# Minibinder mutations against ribosomal protein uL23c

The binder covers a largely hydrophobic surface of the large ribosomal subunit protein uL23c from Rhodophyta. This surface runs from the target's N-terminal helix, across neighbouring strands and the end of another helix, to its C-terminal loop. The 88-residue minibinder meets it mainly through helix 4, with support from helix 2.

Target sequence: MILNKKISNIIDIIKYPIITDKTTKDIENNIYCFQVDKNSNKKEIKIAVENTFNVKVDKINTSIYPTKTKRVGKFKGTITKYKKAIIKLKNSYTINLFESD

Starting binder sequence: MELTPKAKEFMRRYAGGSYTAESLERGFNYLLDKFDREPDAFTLEDAEIMLNIARYLVSIAKSKEDLIAYRIQVHKMRKIVELFREAQ

Co-folded model of the target and the binder:
């Protein structure tokens, strides 16, 4: 029971990094941007990030955006929406996404 | 970095035995969908296969964007495997 909740939080909340010139620049300021589950709240996102990366989160801002998928055909499915999470870590924490061994 | 025998058998069954990045991503996503639909059927073995696939994808990543995406999956799956092992 509790195990499935913890796994669900880790698996389902954080989907993908959002990598643009702007978001890459924001990493220099300890700000990270992820696509997250559209139904998640800030508390759930905080827990997922802290557990997944072993960090402490200072602030989270979220926004909902439509995907950039052109509608094609008469019955194209609902335009998929995603939630963007902009996450600032507490000063002593970083997430190493760019350097590898 | 090599795929384990269990990961190879899984890939043979569910992705045709191809080890391209696309095929490995499909295999990984199959197990991700399994957890979403049938969480009680999701096992430590599934998580270990996903972790191995993610690590292998890191080793063959050709772009920075792919590398970062795959590393996030390694972080996630390492923690999940840890949680399963603590529960045993």
């Amino acid at each position: 029971m509790i195990l499935n909740k913890k796994i669900s939080n880790i698996i389902d909340i954080i989907k993908y990094p959002i990598i643009t010139d702007k978001t890459t620049k924001d990493i220099e300021n300890n700000i990270y941007c992820f696509q997250v589950d559209k139904n998640s709240n800030k508390k759930e996102i905080k827990i997922a990030v802290e557990n997944t990366f072993n960090v402490k989160v200072d602030k989270i801002n979220t926004s909902i955006y439509p995907t950039k998928t052109k509608r094609v055909g008469k019955f194209k499915g609902t335009i998929t929406k995603y939630k963007k999470a902009i996450i600032k870590l507490k000063n002593s924490y970083t997430i190493n996404l760019f350097e590898s061994d | 970095m090599e795929l384990t025998p269990k990961a190879k058998e899984f890939m043979r069954r569910y992705a045709g035995g191809s080890y391209t990045a696309e095929s490995l991503e499909r295999g990984f996503n199959y197990l991700l969908d399994k957890f979403d639909r049938e969480p009680d059927a999701f096992t430590l073995e599934d998580a270990e296969i996903m972790l191995n696939i993610a690590r292998y994808l890191v080793s063959i990543a050709k772009s920075k964007e792919d590398l970062i995406a795959y590393r996030i999956q390694v972080h996630k799956m390492r923690k999940i495997v840890e949680l399963f092992r603590e529960a045993q």

All structures and binding outcomes described here are computed predictions, not measurements. Each candidate is built on the best design so far, called the incumbent, and compared with it.

## Asp36Arg

Asp36Arg is expected to make little difference, so the starting design remains the incumbent. On binder helix 2, the aspartate sits near the like charge of target Asp12, and arginine turns that pairing into a salt bridge. The bridge may earn little because water competes for both charges.

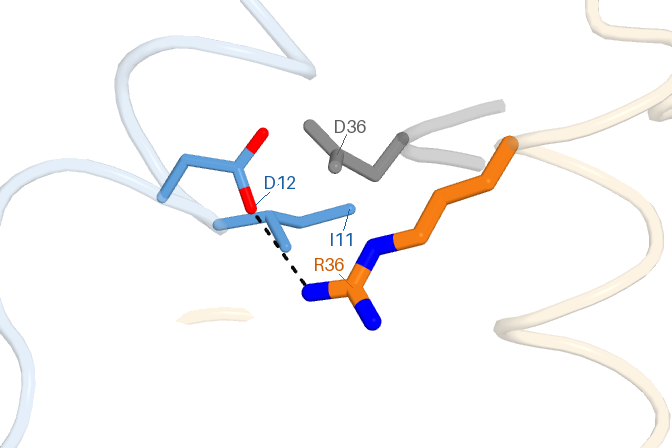
Asp36Arg beside target Ile11 and Asp12, with the old side chain in gray, the new one in orange and target residues in blue. Only one of the repeated predictions is pictured each time, with dashes for its possible hydrogen bonds; the description keeps to bonds found in a majority of the models.

## Ile80Met

Ile80Met is expected to hurt and is dropped. The isoleucine on binder helix 4 nestles against Ile7, Ile10 and Ile11 of the target's N-terminal helix. With methionine, the binder cannot be placed reliably, so its new contacts are unknown. A longer, more flexible side chain may suit this patch less well than a compact, branched one.

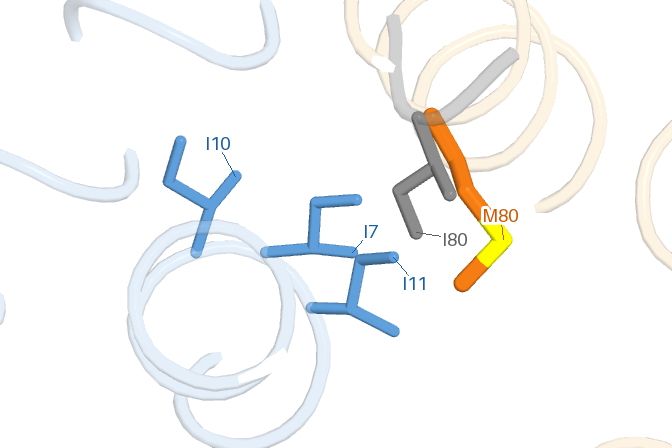
Ile80Met with target Ile7, Ile10 and Ile11.

## Arg71Ser + Lys76Trp

Together, Arg71Ser + Lys76Trp are expected to hurt badly, and the incumbent stays. On helix 4, binder Arg71 hydrogen-bonds to the backbone of target Leu97 and Glu99. Binder Lys76 does likewise with target Ile14 while lying against Ile10 and Thr52.

The mutant complex is too uncertain to interpret. Serine probably lacks the reach and tryptophan may be too bulky, but their effects cannot be separated.

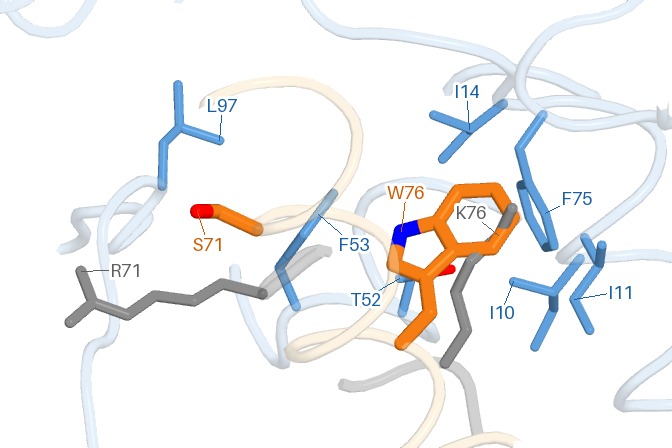
Arg71Ser + Lys76Trp amid target Ile10, Ile14, Thr52, Phe53 and Leu97.

## Ala69Met

No real change is expected from Ala69Met, which is not kept. The helix 4 alanine only grazes target Pro17, whereas methionine reaches the ring of target Tyr16. The cost of ordering a flexible side chain may cancel the added contact.

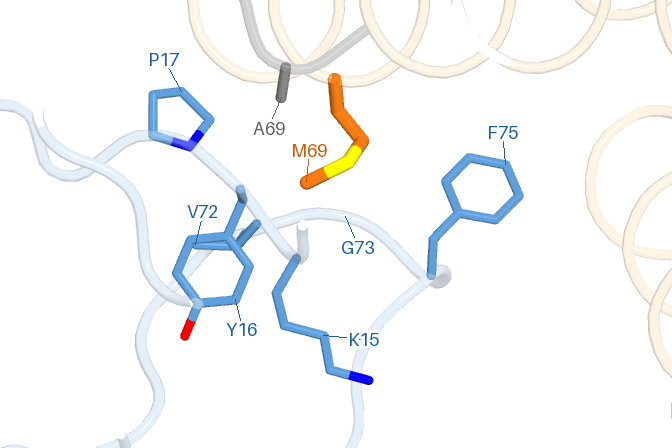
Ala69Met near target Lys15, Tyr16 and Pro17.

## Ile72Leu

Ile72Leu is expected to help, and this candidate becomes the incumbent. From the middle of helix 4, isoleucine contacts target Pro17, Phe34 and Phe53. Leucine keeps Phe53 and trades the others for Ile14. Elsewhere, binder His75 gains a hydrogen bond to the backbone of target Asn96, while binder Lys64 leaves target Phe98.

The two side chains are isomers, so the benefit probably comes from shape. Leucine branches farther from the backbone and is also generally more comfortable in a helix.

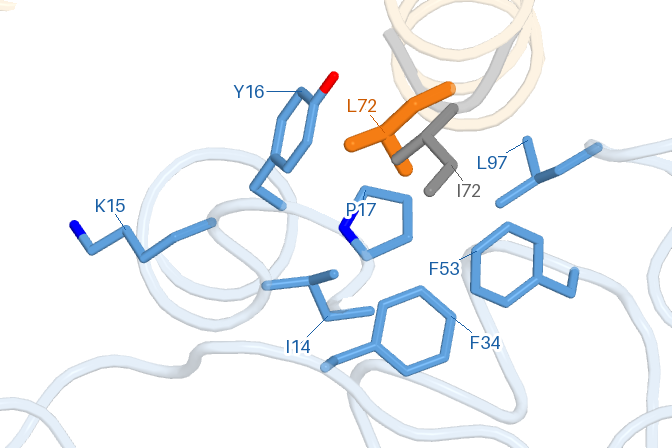
Ile72Leu among target Ile14, Pro17, Phe34 and Phe53.

## Asp40Asn + Ile80Trp

The pair Asp40Asn + Ile80Trp is expected to hurt and is set aside. In a binder loop, residue 40 loses its hydrogen bond to target Asn4 and merely brushes Lys5. Tryptophan keeps target Ile11 but gives up Ile7 and Ile10, instead touching Ser8 and hydrogen-bonding to its backbone.

The binder shifts, pulling its Leu32 and Phe35 off target Ile11 and bringing its Ala69 and Leu72 against target Tyr16. Crowding by the large ring is a plausible cause, though neither mutation is tested alone.

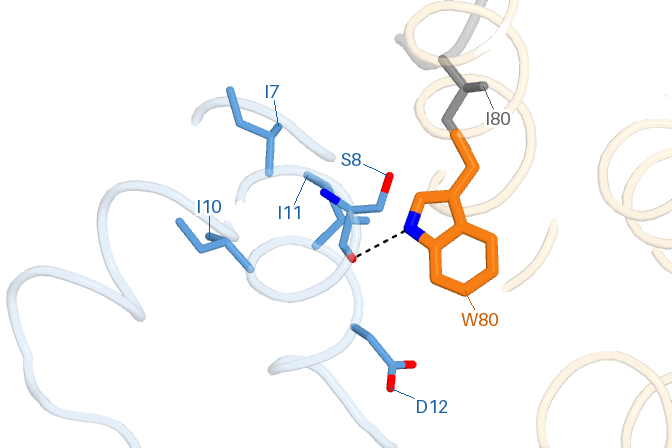
Ile80Trp with target Ile7, Ser8, Ile10 and Ile11.

## His75Tyr

With His75Tyr, predicted binding stays about level, and the incumbent is unchanged. Both rings at this helix 4 position rest on target Phe53 and hydrogen-bond to the backbone of Asn96. Tyrosine also leans on target Asn96 and Leu97, but the wider contact brings no clear return.

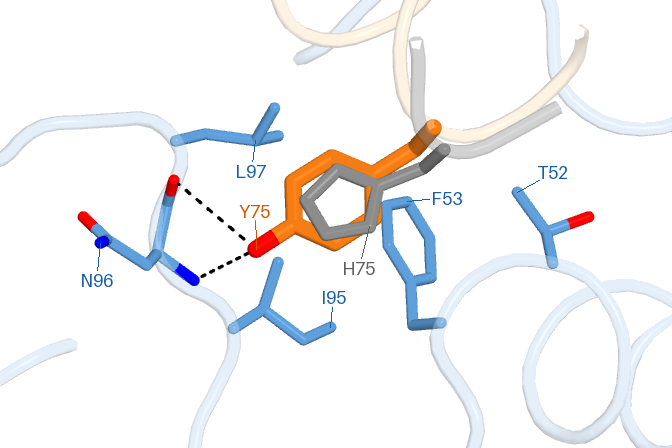
His75Tyr beside target Phe53, Ile95, Asn96 and Leu97.

## Thr43Ser

Thr43Ser is expected to be neutral and is not carried forward. Neither side chain makes lasting contact with the target from this binder loop, which likely explains why the missing methyl group matters so little.

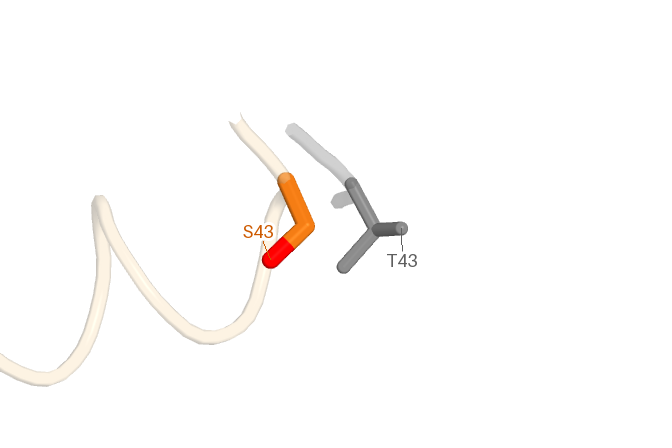
Thr43Ser, with no target residue near enough to draw.

## Ile80Val

Ile80Val is expected to help and joins Ile72Leu in the incumbent. Valine is a carbon smaller yet still meets target Ile7, Ile10 and Ile11. Farther away, binder Leu57 gains contact with target Phe75, binder Asp66 with target Lys74, and binder Ala69 with target Tyr16.

The smaller branched side chain may let the binder settle more closely. That reading also fits the poorer candidates carrying methionine or tryptophan here.

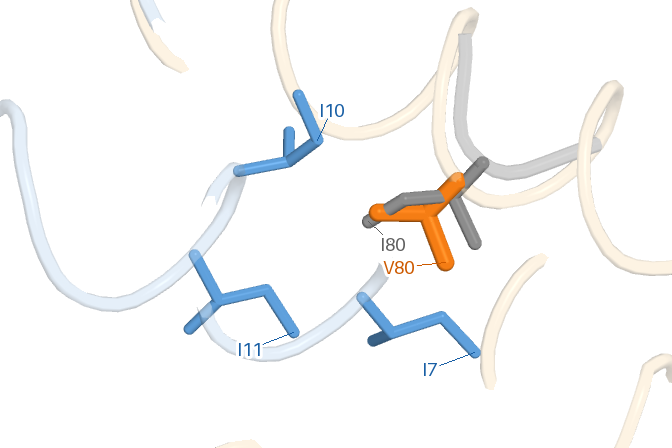
Ile80Val against target Ile7, Ile10 and Ile11.

## Gln73Arg + Leu83Ala

Combining Gln73Arg + Leu83Ala is expected to hurt, so neither is kept. On helix 4, glutamine touches target Phe75, while arginine finds no stable partner. Leucine covers target Lys6 and Ile7, while alanine reaches only Lys6.

Reduced hydrophobic cover may outweigh the gains, which include a hydrogen bond from binder Lys79 to target Asn54. Either mutation could be responsible.

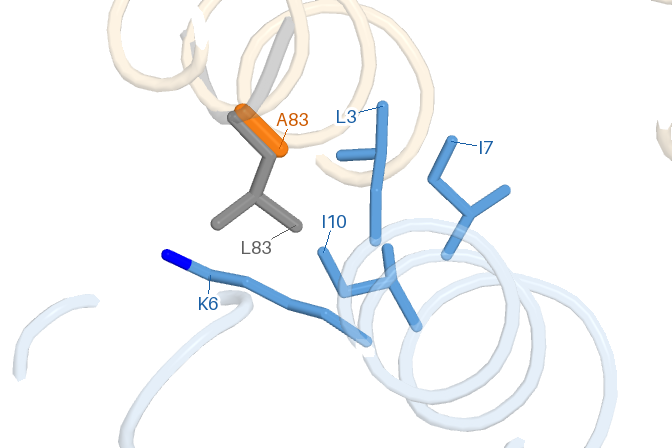
Leu83Ala with target Leu3, Lys6, Ile7 and Ile10.

## Asp36Ala

Asp36Ala is expected neither to help nor to hurt, and the incumbent stands. Alanine removes the repulsion with target Asp12, but also a salt bridge that the aspartate makes with target Lys76 in this incumbent. Binder Arg71 gains a bridge to target Asp101, and binder Asp66 leaves target Lys74. Since arginine is also neutral at binder position 36, charge there appears to matter little.

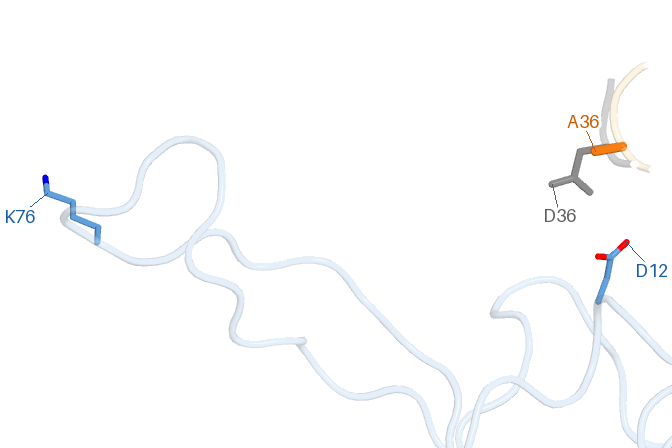
Asp36Ala near target Asp12 and Lys76.

## Asn29Thr

Predicted binding hardly moves with Asn29Thr, and it is not adopted. The helix 2 asparagine hydrogen-bonds to the backbone of target Lys74 and lies against Phe75, whereas threonine only skims Phe75. Binder Leu72 also loses touch with target Tyr16. These contacts seem to contribute little here.

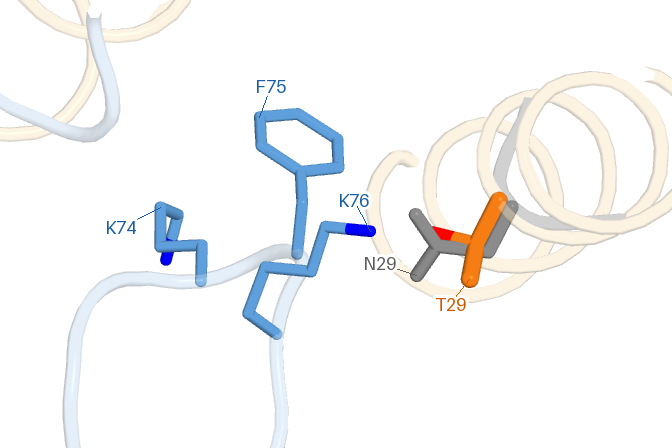
Asn29Thr beside target Lys74, Phe75 and Lys76.

## Glu25Asp + Phe28Leu

Glu25Asp + Phe28Leu is expected to leave binding much as it is, so the incumbent holds. On helix 2, the glutamate forms a salt bridge with target Lys74, and both original residues touch target Phe75. Neither smaller replacement keeps a steady contact, and binder Asn29 and Leu57 also disengage from that patch.

Binder Lys76 does gain contact with target Ile14. Even so, tolerance of such losses suggests that target Lys74 and Phe75 are a dispensable part of the site.

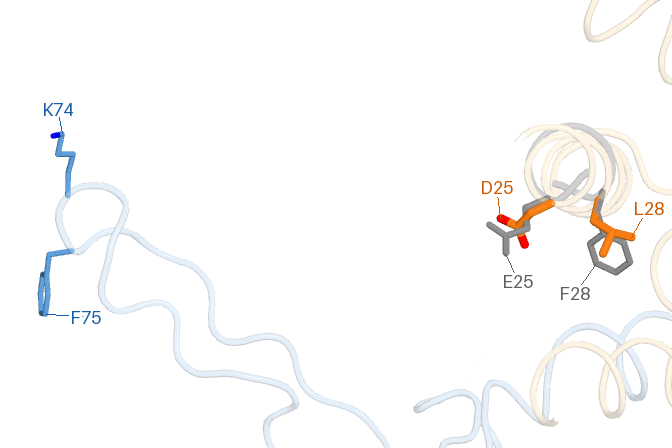
Glu25Asp + Phe28Leu with target Lys74 and Phe75.

## Tyr70Gln + His75Asn

Tyr70Gln + His75Asn is expected to hurt severely and is discarded. Both mutations replace helix 4 rings with amides. Binder residue 70 loses target Phe75, although binder residue 75 still touches target Phe53. Binder Glu25 and Phe28 also lose their contacts with target Lys74 and Phe75, respectively.

The previous candidate tolerates similar losses, so the contacts do not explain the size of this drop. Poorer packing without the rings is possible, but neither mutation can be singled out.

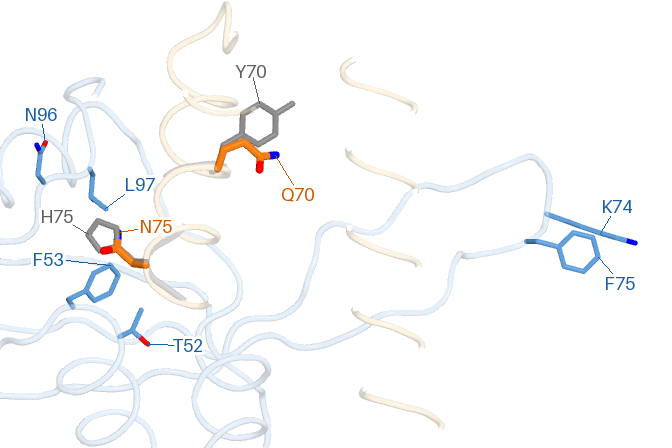
Tyr70Gln + His75Asn with target Phe53, Lys74, Phe75 and Asn96.

## Ile68Ala + His75Tyr

Ile68Ala + His75Tyr is expected to help, and both enter the incumbent alongside Leu72 and Val80. Alanine, on helix 4, gives up target Leu97 but retains Pro17, Ile19 and Phe98. Tyrosine keeps target Phe53, adds Ile95 and hydrogen-bonds to the backbone of Asn96. Binder Lys64 and Leu67 now reach target Phe98, and binder Glu65 meets target Tyr16, while helix 2 sheds contacts with target Lys74 and Phe75.

His75Tyr alone is neutral in an earlier incumbent, which hints that alanine lets this end of helix 4 sit closer. The two mutations may nevertheless depend on each other.

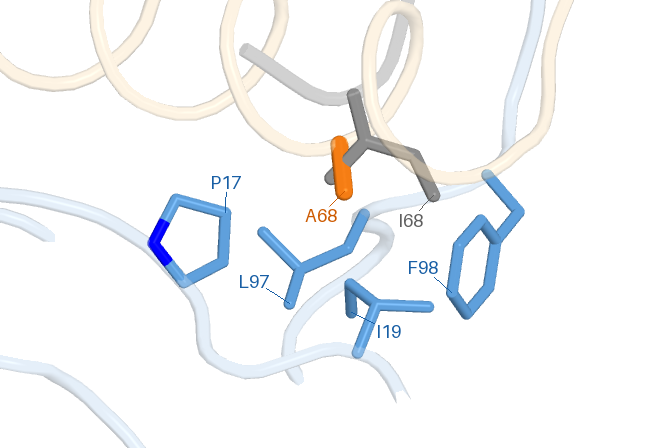
Ile68Ala among target Pro17, Ile19, Leu97 and Phe98.

## Ala68Leu + Arg71Lys

The incumbent survives Ala68Leu + Arg71Lys, which is expected to hurt. Leucine gains target Leu97 but loses Pro17, and binder Lys64 and Leu67 lift away from target Phe98. Lysine keeps contact with target Leu97 but lacks arginine's hydrogen bonds to the backbone of Asn96 and Glu99 and its salt bridge with Asp101.

Renewed bulk at binder position 68 may push the helix outward, and lysine's amine cannot span partners as arginine's broad guanidinium group does. Either or both could account for the result.

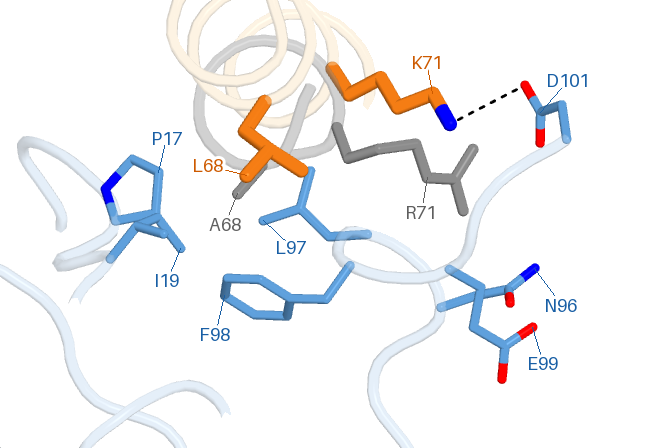
Ala68Leu + Arg71Lys with target Pro17, Asn96, Leu97, Phe98, Glu99 and Asp101.

## Asp40Trp

Little effect is expected from Asp40Trp, and it is left out. The loop aspartate's hydrogen bond to target Asn4 gives way to a glancing contact with the same residue. This suggests that the bond is worth little and that the edge of the site has room to spare.

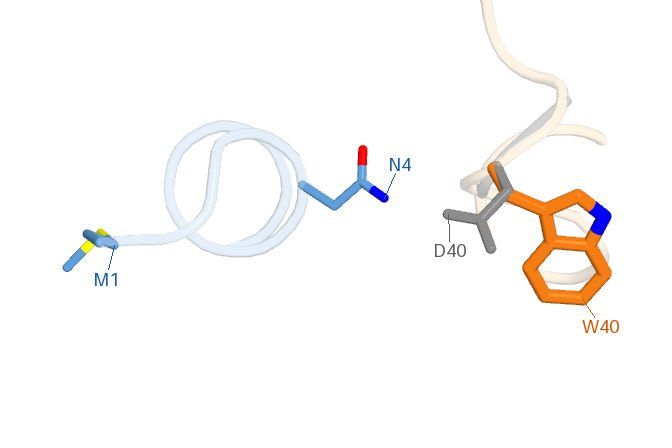
Asp40Trp near target Met1 and Asn4.

## Lys76Leu

Lys76Leu is expected to hurt, so the binder keeps its lysine. That side chain lies along target Ile10, Ile11 and Thr52 and hydrogen-bonds to the backbone of Ile11 and Ile14. Leucine retains only the contacts with Ile10 and Thr52, and binder Val80 also loses target Ile11. Renewed helix 2 contacts with target Lys74 and Phe75 do not compensate.

Despite its hydrophobic surroundings, this position appears to need a slender chain whose polar tip can reach backbone carbonyls, consistent with the poor showing of the candidate carrying tryptophan here.

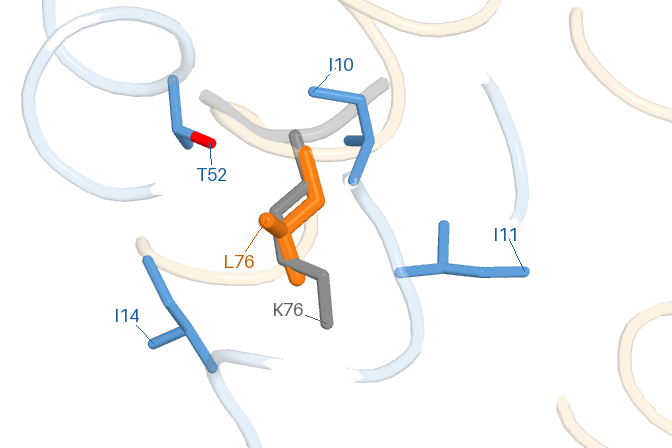
Lys76Leu with target Ile10, Ile11, Ile14 and Thr52.

## Leu72Phe

Leu72Phe is expected to hurt greatly and is rejected. Leucine contacts target Ile14, Tyr16 and Phe53, and phenylalanine extends this to Lys15, Pro17 and Phe34. However, binder Glu65 loses its hydrogen bond and packing with target Tyr16, and binder Ala68 leaves target Pro17. The rigid ring probably overfills the site, touching more of the target while prying its neighbours away.

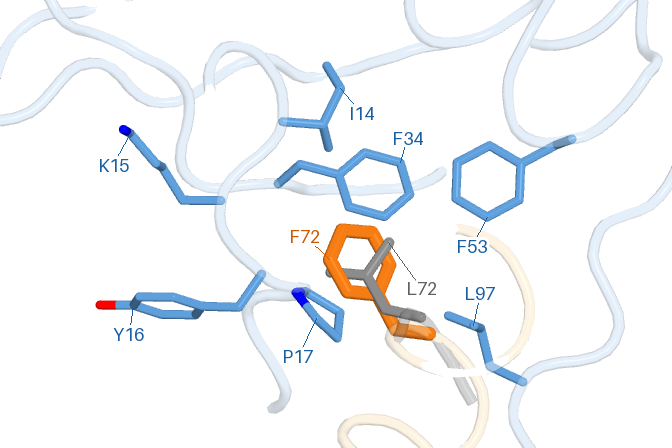
Leu72Phe among target Ile14, Lys15, Tyr16, Pro17, Phe34 and Phe53.

## Ile68Ala + Ile72Leu + His75Tyr + Ile80Val

The best design of the series carries these four mutations, all on helix 4, and is predicted to bind far better than the start. Its interface is modelled with confidence.

Final binder sequence: MELTPKAKEFMRRYAGGSYTAESLERGFNYLLDKFDREPDAFTLEDAEIMLNIARYLVSIAKSKEDLAAYRLQVYKMRKVVELFREAQ

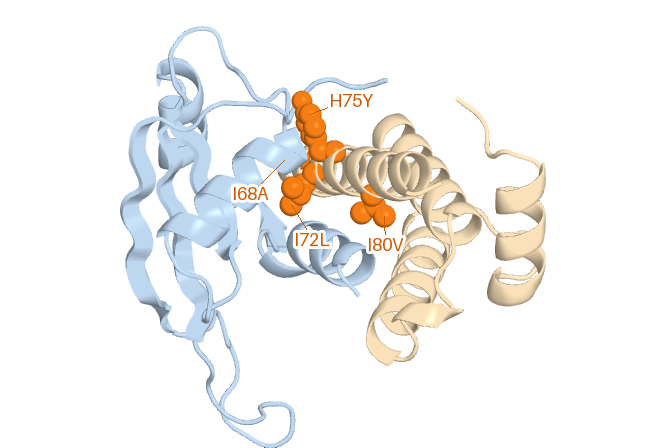
The final complex, with the target in pale blue, the binder in pale orange and side chains that differ from the start as orange spheres.

## What this target wants from a binder

The predictions favor a closely fitted helix 4 with modestly sized hydrophobic side chains. Binder position 72 does best with leucine against target Ile14, Tyr16 and Phe53, and position 80 with valine against target Ile7, Ile10 and Ile11. Alanine at binder position 68 is favored in combination with tyrosine at 75. Binder Leu32, Phe35, Leu83 and Phe84 complete the cover of the target's N-terminal helix, though none is tested alone.

The favored polar residues are long donors that reach the target's backbone: binder Lys76 and, on the evidence of paired mutations only, Arg71. Binder positions 25, 28, 29, 36, 40, 43 and 69 tolerate the substitutions tried without benefiting from them.

The predictions argue against an aromatic ring at binder position 72, long or bulky side chains at 80, a hydrophobic replacement at 76, and removing the rings at 70 and 75 together. On this surface, they reward fit and backbone hydrogen bonds more than added bulk.